Target: fluoroacetyl-CoA-specific thioesterase-like domain-containing protein, from Actinomycetota

Target sequence: MGLTEGIERTDEFRVEGDLLTDVDGTLPLPVLSTPGMIGMMEWAATSLVRDELPPGHATVGFEVCIKHVGGALEGALCTVTAHLREVIEERKLRFDVEVKEGERTIGVGTHERRVIPVTG

Starting minibinder sequence: FKEKFKEKIKLYKKFFGKKSFPFGNSVKWRLVEEDDKYYFPLTINDEDFLFRISKEEYLKLATLSS

Predicted structure:
Amino acid sequence: MGLTEGIERTDEFRVEGDLLTDVDGTLPLPVLSTPGMIGMMEWAATSLVRDELPPGHATVGFEVCIKHVGGALEGALCTVTAHLREVIEERKLRFDVEVKEGERTIGVGTHERRVIPVTG
Amino acid sequence: FKEKFKEKIKLYKKFFGKKSFPFGNSVKWRLVEEDDKYYFPLTINDEDFLFRISKEEYLKLATLSS
């Protein structure tokens, strides 16, 4: 099994399109939505482990626990980092996840995924 | 990424709705299946919501890639 605690990846996302919200017109400018940020975090975690899984296996999301602490405007370039903190019984995968704009923290938290057979 | 993430992000936005501010949110969610019923427990800033969701919605929330 190639699921190694401590591996990580960083991905870039431009804040645009479906990542945005203006809170139904309440905000003067669109910003990165909390759902969008969570999607970025999940994408990074999924991608980090995809090629490390046994054949015929995938992961599914089980839990998200995050704080969205900063705003990012439309057009901002953000990075998301997923770090595989803990692997339990080669089944429960626990990640630390963080979104930044440059050095500024946008969001931070934890995510758990479960390894499942998809062909069997 | 974009096609499958777009659908999932839109589904997240459906359940978050106006429950969250654009930032300054603390969020926790899980997925639950029981007796062929599907649920999405969601906590935003210490307020708990329990959504009964379709199997299709459950599968979309559980998976990011095929």

All structures and binding outcomes here are computational estimates, and none has been measured.

## Trial 1: S26G

Q: What happens when S26, in the binder's first strand, becomes glycine?

A: Predicted affinity decreases, and the starting design remains the parent, the design on which the next mutation is made. Serine and glycine both only graze target I66 and K67. Elsewhere, binder K13 gains a salt bridge to target D22, while binder Y12 loses its packing against target E42. The local contacts explain little, but glycine's flexibility may destabilize the strand.

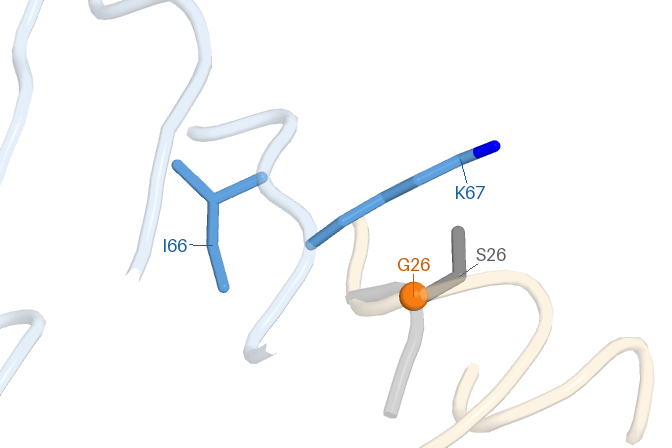
S26G beside target I66 and K67, with the old side chain in gray, the new one in orange and target residues in blue. These views use one predicted model apiece and draw its polar contacts as dashes; only those that persist from model to model count as bonds in the text.

## Trial 2: K13E

Q: How does the charge reversal K13E, in the binder's first helix, affect binding?

A: Computed binding stays about the same, so the mutation is not kept. The lysine hydrogen bonds to the backbone of target D18 and L20 and rests against P35, whereas glutamate retains only the P35 contact. New backbone hydrogen bonding from binder F21 to target T34 may offset the loss.

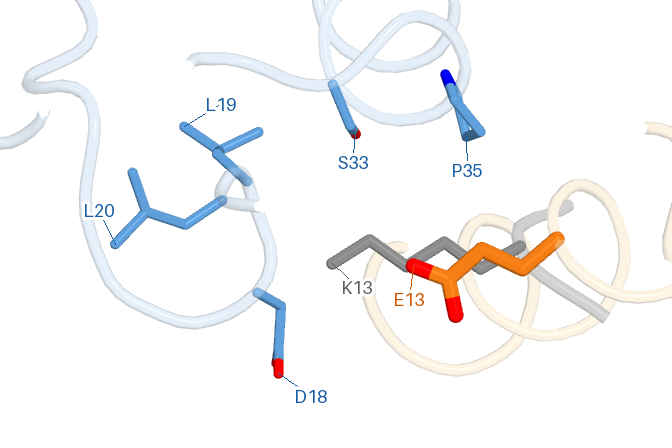
K13E with target D18, L19, L20, S33 and P35.

## Trial 3: K10T

Q: What does K10T do in the same helix?

A: It performs about as well as the parent in silico, and K10 stays. The lysine only brushes target D18, and threonine has no lasting contact with the target. There seems to be little at stake in this side chain.

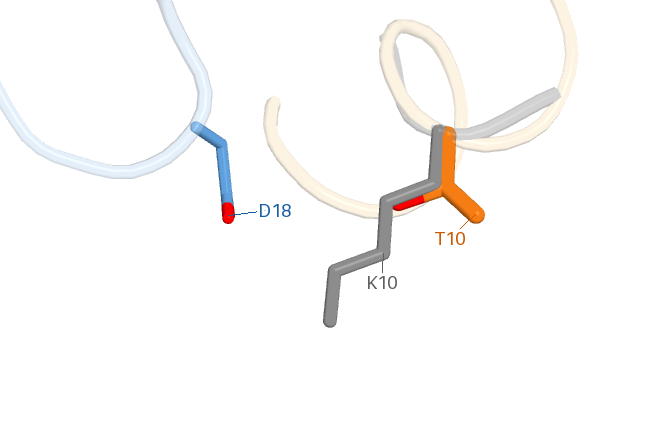
K10T near target D18.

## Trial 4: W29V

Q: W29V replaces a large aromatic residue in the binder's first strand with a small branched one. How does it fare?

A: It outperforms the parent in silico and is carried forward. Tryptophan lies across target G61, F62, E63 and V64. Valine gives up that packing but preserves the backbone hydrogen bond with V64. Meanwhile, binder K28 settles against target E63, the backbone of binder A62 bonds to target R113, and binder K13 forms a salt bridge with target D22. Valine favors strand geometry, and its smaller size may let the surrounding interface fit better.

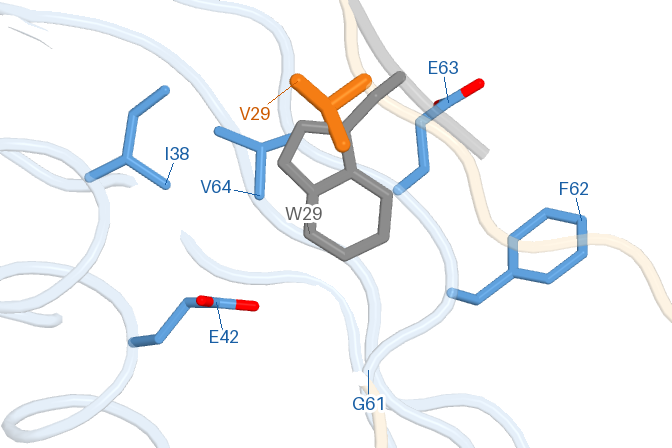
W29V beside target G61 through V64, with I38 and E42 also shown.

## Trial 5: Y12F

Q: What follows when Y12F removes a hydroxyl group from the binder's first helix?

A: The mutant is expected to be a weaker binder, so Y12 is retained. Both rings contact target P35 and I38, but only tyrosine also leans on and hydrogen bonds to E42. The bond between binder A62 and target R113 disappears too. Tyrosine probably suits this site because it serves both a nonpolar patch and an adjacent carboxylate.

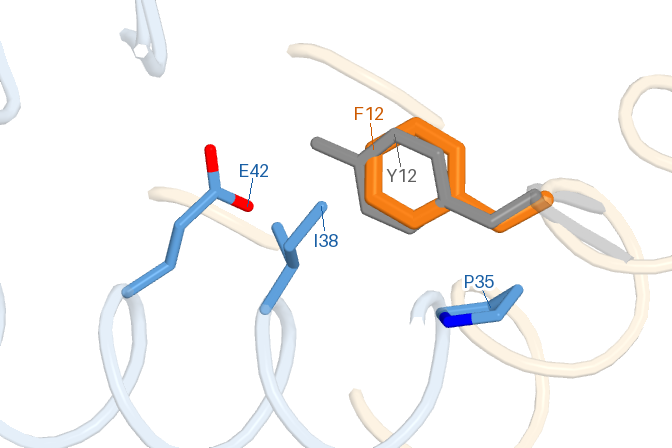
Y12F with target P35, I38 and E42.

## Trial 6: K18G

Q: How does the binder respond to K18G, in the loop after its first helix?

A: Predicted affinity is essentially unchanged, and the parent stands. Neither residue makes a steady contact with the target, although binder F16 regains a contact with target I38. This loop position appears to tolerate glycine better than strand position 26 does.

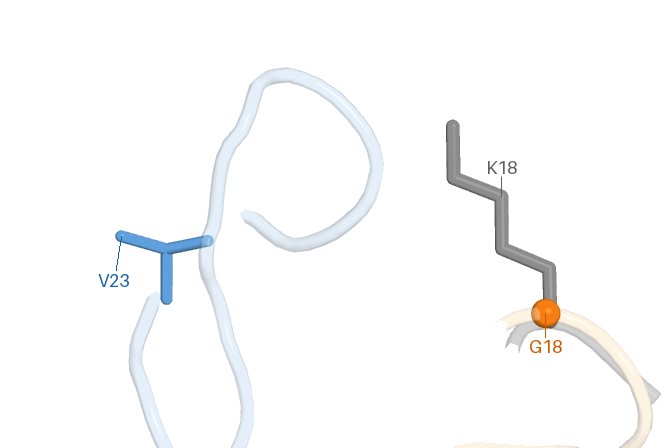
K18G with target V23.

## Trial 7: F1Q

Q: What is the effect of F1Q, which makes the binder's first side chain polar?

A: Computed binding goes up, and F1Q joins W29V in the parent. Phenylalanine sits against target W43, which glutamine hardly reaches. Further along, binder I9 gains a contact with target G39. Removing the terminal ring may allow the helix to seat better, though the contacts do not establish the cause.

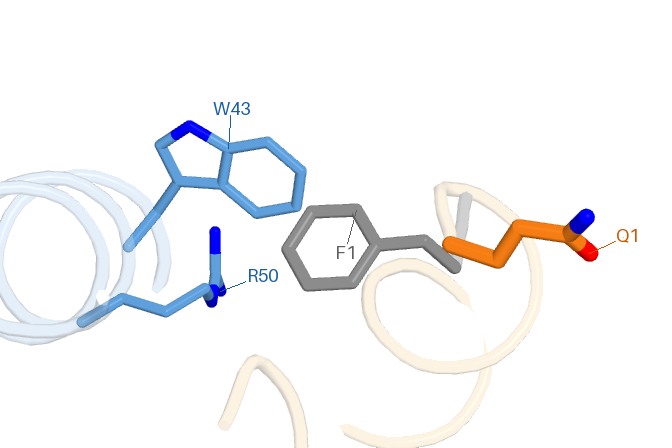
F1Q near target W43 and R50.

## Trial 8: F23A

Q: F23A trims the residue just before the binder's first strand to a methyl group. What results?

A: Predicted affinity decreases sharply, and the mutation is discarded. Phenylalanine covers target H68, G70 and G71, while alanine reaches H68 and G70 only. Glycines leave their backbone exposed, offering a surface on which a flat ring can lie. A methyl group probably buries too little of it.

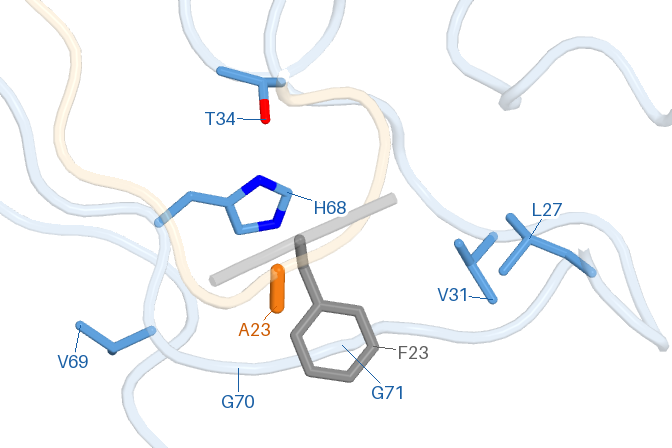
F23A with target H68 through G71, along with L27, V31 and T34.

## Trial 9: S66Q

Q: How does lengthening the binder's C-terminal side chain with S66Q turn out?

A: It is expected to hurt, so S66 stays. Serine makes only glancing contact with target T46, R50 and T59. Glutamine presses against T46 and R50 and hydrogen bonds to S47. These added contacts do not explain the decline. One possibility is that immobilizing and desolvating a flexible polar side chain costs more than it returns.

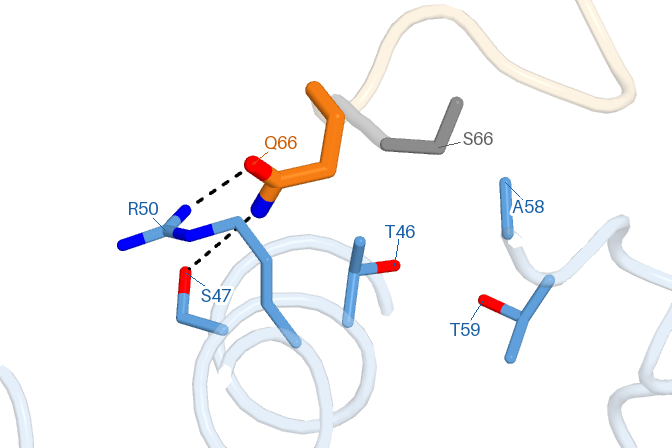
S66Q among target T46, S47, R50, A58 and T59.

## Trial 10: P22I

Q: What happens when P22I replaces the proline in the binder's loop?

A: The mutant underperforms in silico and is dropped. Proline contacts target L27, whereas isoleucine contacts V31 and makes a backbone hydrogen bond to T34. The backbones of binder S20 and F21 also bond to target T34, while binder I9 loses target G39. Proline's rigid ring may hold a loop shape that is worth more than the new hydrogen bonds.

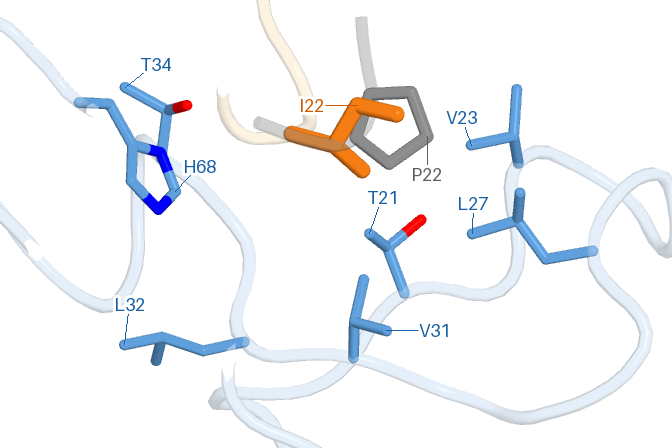
P22I with nearby target residues, including L27, V31 and T34.

## Trial 11: F5W

Q: Does enlarging an aromatic residue in the binder's first helix, through F5W, change the prediction?

A: Computed binding holds roughly level, and F5 remains. Either ring nestles among target F13, L19, G39, M40 and W43. Tryptophan adds a hydrogen bond to the G39 backbone, but binder I9 loses contact with target D18. This largely hydrophobic patch appears to accept both aromatics.

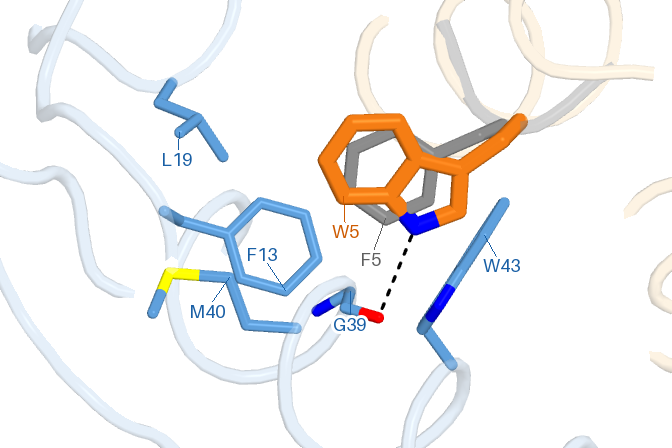
F5W among target F13, L19, G39, M40 and W43.

## Trial 12: P22A and V29W

Q: What comes of combining P22A in the binder's loop with V29W, which restores the original tryptophan?

A: Computed binding goes down steeply, and neither mutation is kept. Alanine trades target L27 for V31 and makes a backbone hydrogen bond to H68. Tryptophan again spans target G61 through V64, while binder K28 loses its packing against target E63 and binder R30 forms a salt bridge there. The result agrees with the earlier preferences for proline and valine, but it cannot be divided between the two mutations.

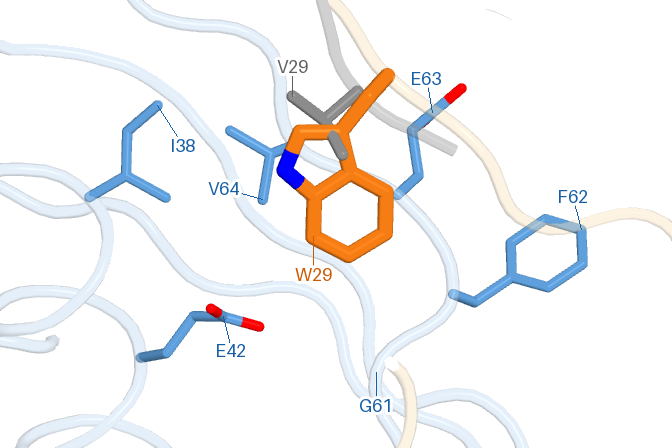
V29W beside target G61 through V64, with I38 and E42 also shown.

## Trial 13: Y12F and L64F

Q: How does Y12F fare alongside L64F, in the binder's C-terminal tail?

A: The pair is expected to hurt, leaving the parent as it is. Binder F12 again lacks the hydrogen bond to target E42. At binder position 64, leucine only skims target R113, while phenylalanine reaches E42, W43 and T46. Y12F is unfavorable alone and could account for the result, so the effect of L64F itself is unresolved.

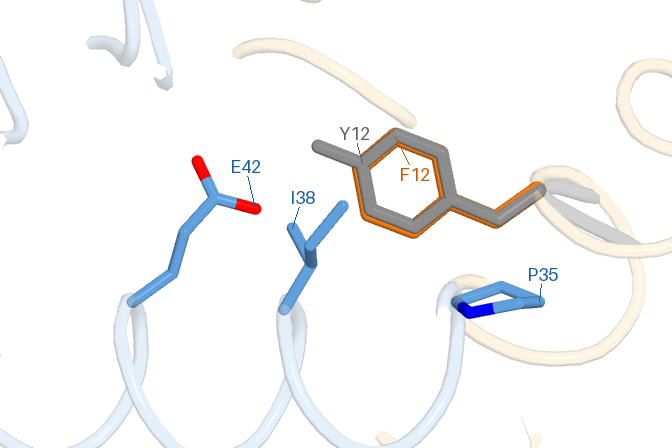
Y12F next to target P35, I38 and E42.

## Trial 14: S20A and F21D

Q: What do the neighboring loop mutations S20A and F21D do together?

A: Predicted affinity increases, and both enter the parent. Beforehand, binder S20 has no stable target contact and F21 only grazes target T34. Afterward, alanine rests on T34 and aspartate lies against target T21 and L27. Binder F23 also extends its contact to target V69. The loop seems to fit more closely as a whole, though neither mutation can be credited separately.

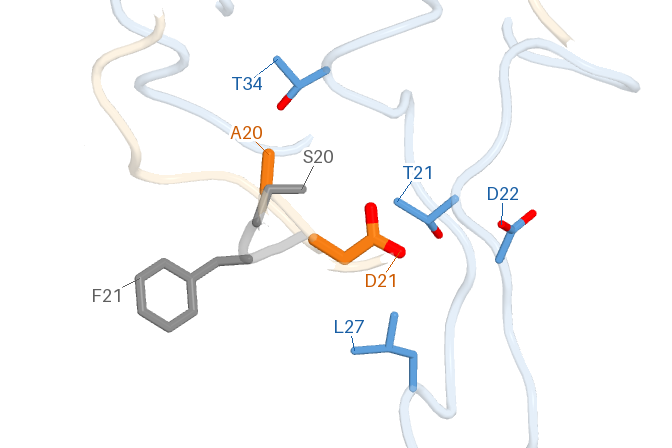
S20A and F21D with target T21, D22, L27 and T34.

## Trial 15: A20T and A62R

Q: What is the outcome of A20T in the binder's loop plus A62R in its second helix?

A: This design is expected to be a much weaker binder and is set aside. In the parent, binder A20 touches target T34, and binder A62 sits against target V60 while its backbone hydrogen bonds to G61 and R113. Neither replacement keeps a steady target contact, and the binder shifts position. Arginine may be too bulky for such a close approach, or be repelled by target R113, but threonine could also contribute.

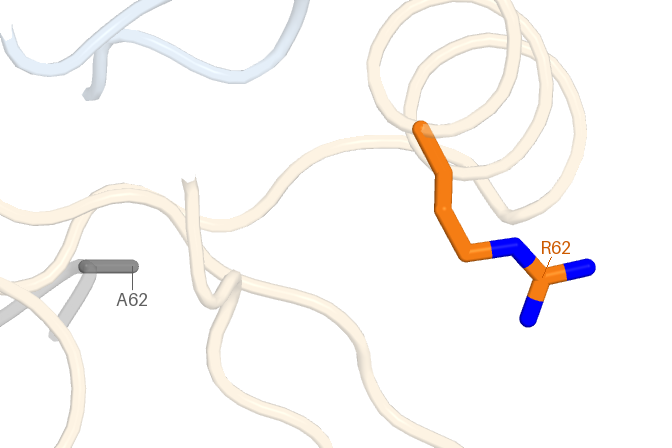
A62R, with the old binder superimposed on the new pose and no target residue near enough to be drawn.

## Trial 16: F23A

Q: With A20 and D21 now in the binder's loop, how does F23A behave?

A: It underperforms the parent by a wide margin in silico, so F23 stays. The ring spans target H68, V69, G70 and G71, while alanine makes only faint contact with H68 and V69. Binder D21 also loses target L27. A large drop in both loop backgrounds suggests that this phenylalanine is an anchor.

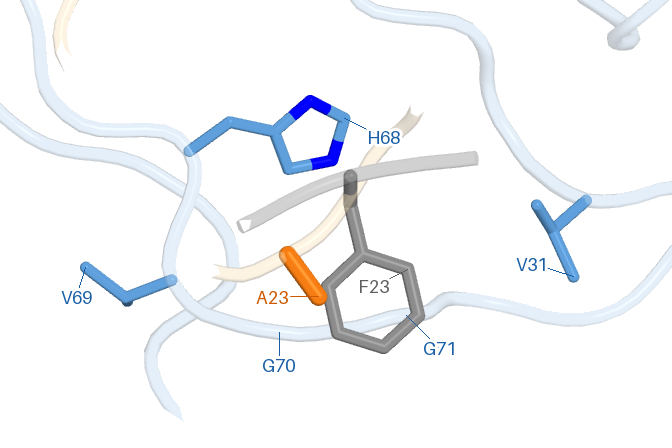
F23A with target V31 and H68 through G71.

## Trial 17: P22I

Q: What does P22I do in the loop containing A20 and D21?

A: Computed binding goes down markedly, and proline is retained. Isoleucine contacts target T21 in place of L27, and the backbones of binder positions 21 and 22 bond to target T34. Binder A20, D21 and F23 lose their packing against target T34, L27 and V69, respectively. The penalty exceeds that in trial 10, plausibly because proline supports the contacts gained with S20A and F21D.

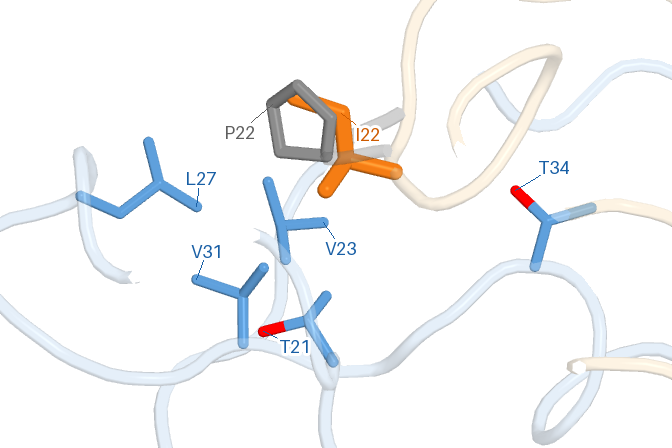
P22I with target T21, V23, L27, V31 and T34.

## The resulting design

The best design overall comes from trial 14 and carries F1Q, S20A, F21D and W29V. It far outperforms the starting design in silico, and its interface is predicted with confidence.

Final sequence: QKEKFKEKIKLYKKFFGKKADPFGNSVKVRLVEEDDKYYFPLTINDEDFLFRISKEEYLKLATLSS

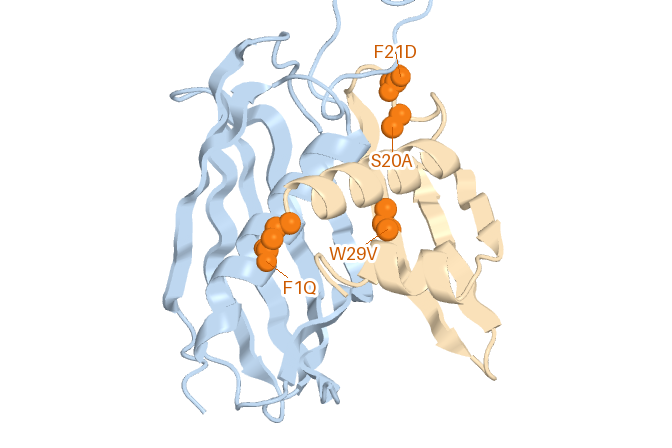
The whole final complex, with the target in pale blue, the binder in pale orange and side chains that differ from the start as orange spheres.

## What this target wants

The predictions favor a binder strand that pairs with the target's backbone, joining binder G24 and N25 to target H68, V27 to I66, V29 to V64 and L31 to F62. Along this strand, they prefer compact valine to tryptophan at position 29, and serine to glycine at 26.

In the binder's preceding loop, they favor the broad ring of F23 over target H68 through G71, a rigid P22, and the combination of A20 and D21. The first helix does best with an aromatic at position 5 for the hydrophobic patch, tyrosine at 12 to bond with target E42, and glutamine over phenylalanine at the N-terminus. Small A62 appears to let the second helix approach target V60, G61 and R113.

The predictions argue against shrinking binder F23, replacing P22, removing the Y12 hydroxyl, extending S66 to glutamine, or enlarging A20 and A62 together. Added contacts alone are a poor guide here, since several mutations form new hydrogen bonds and still lower predicted affinity.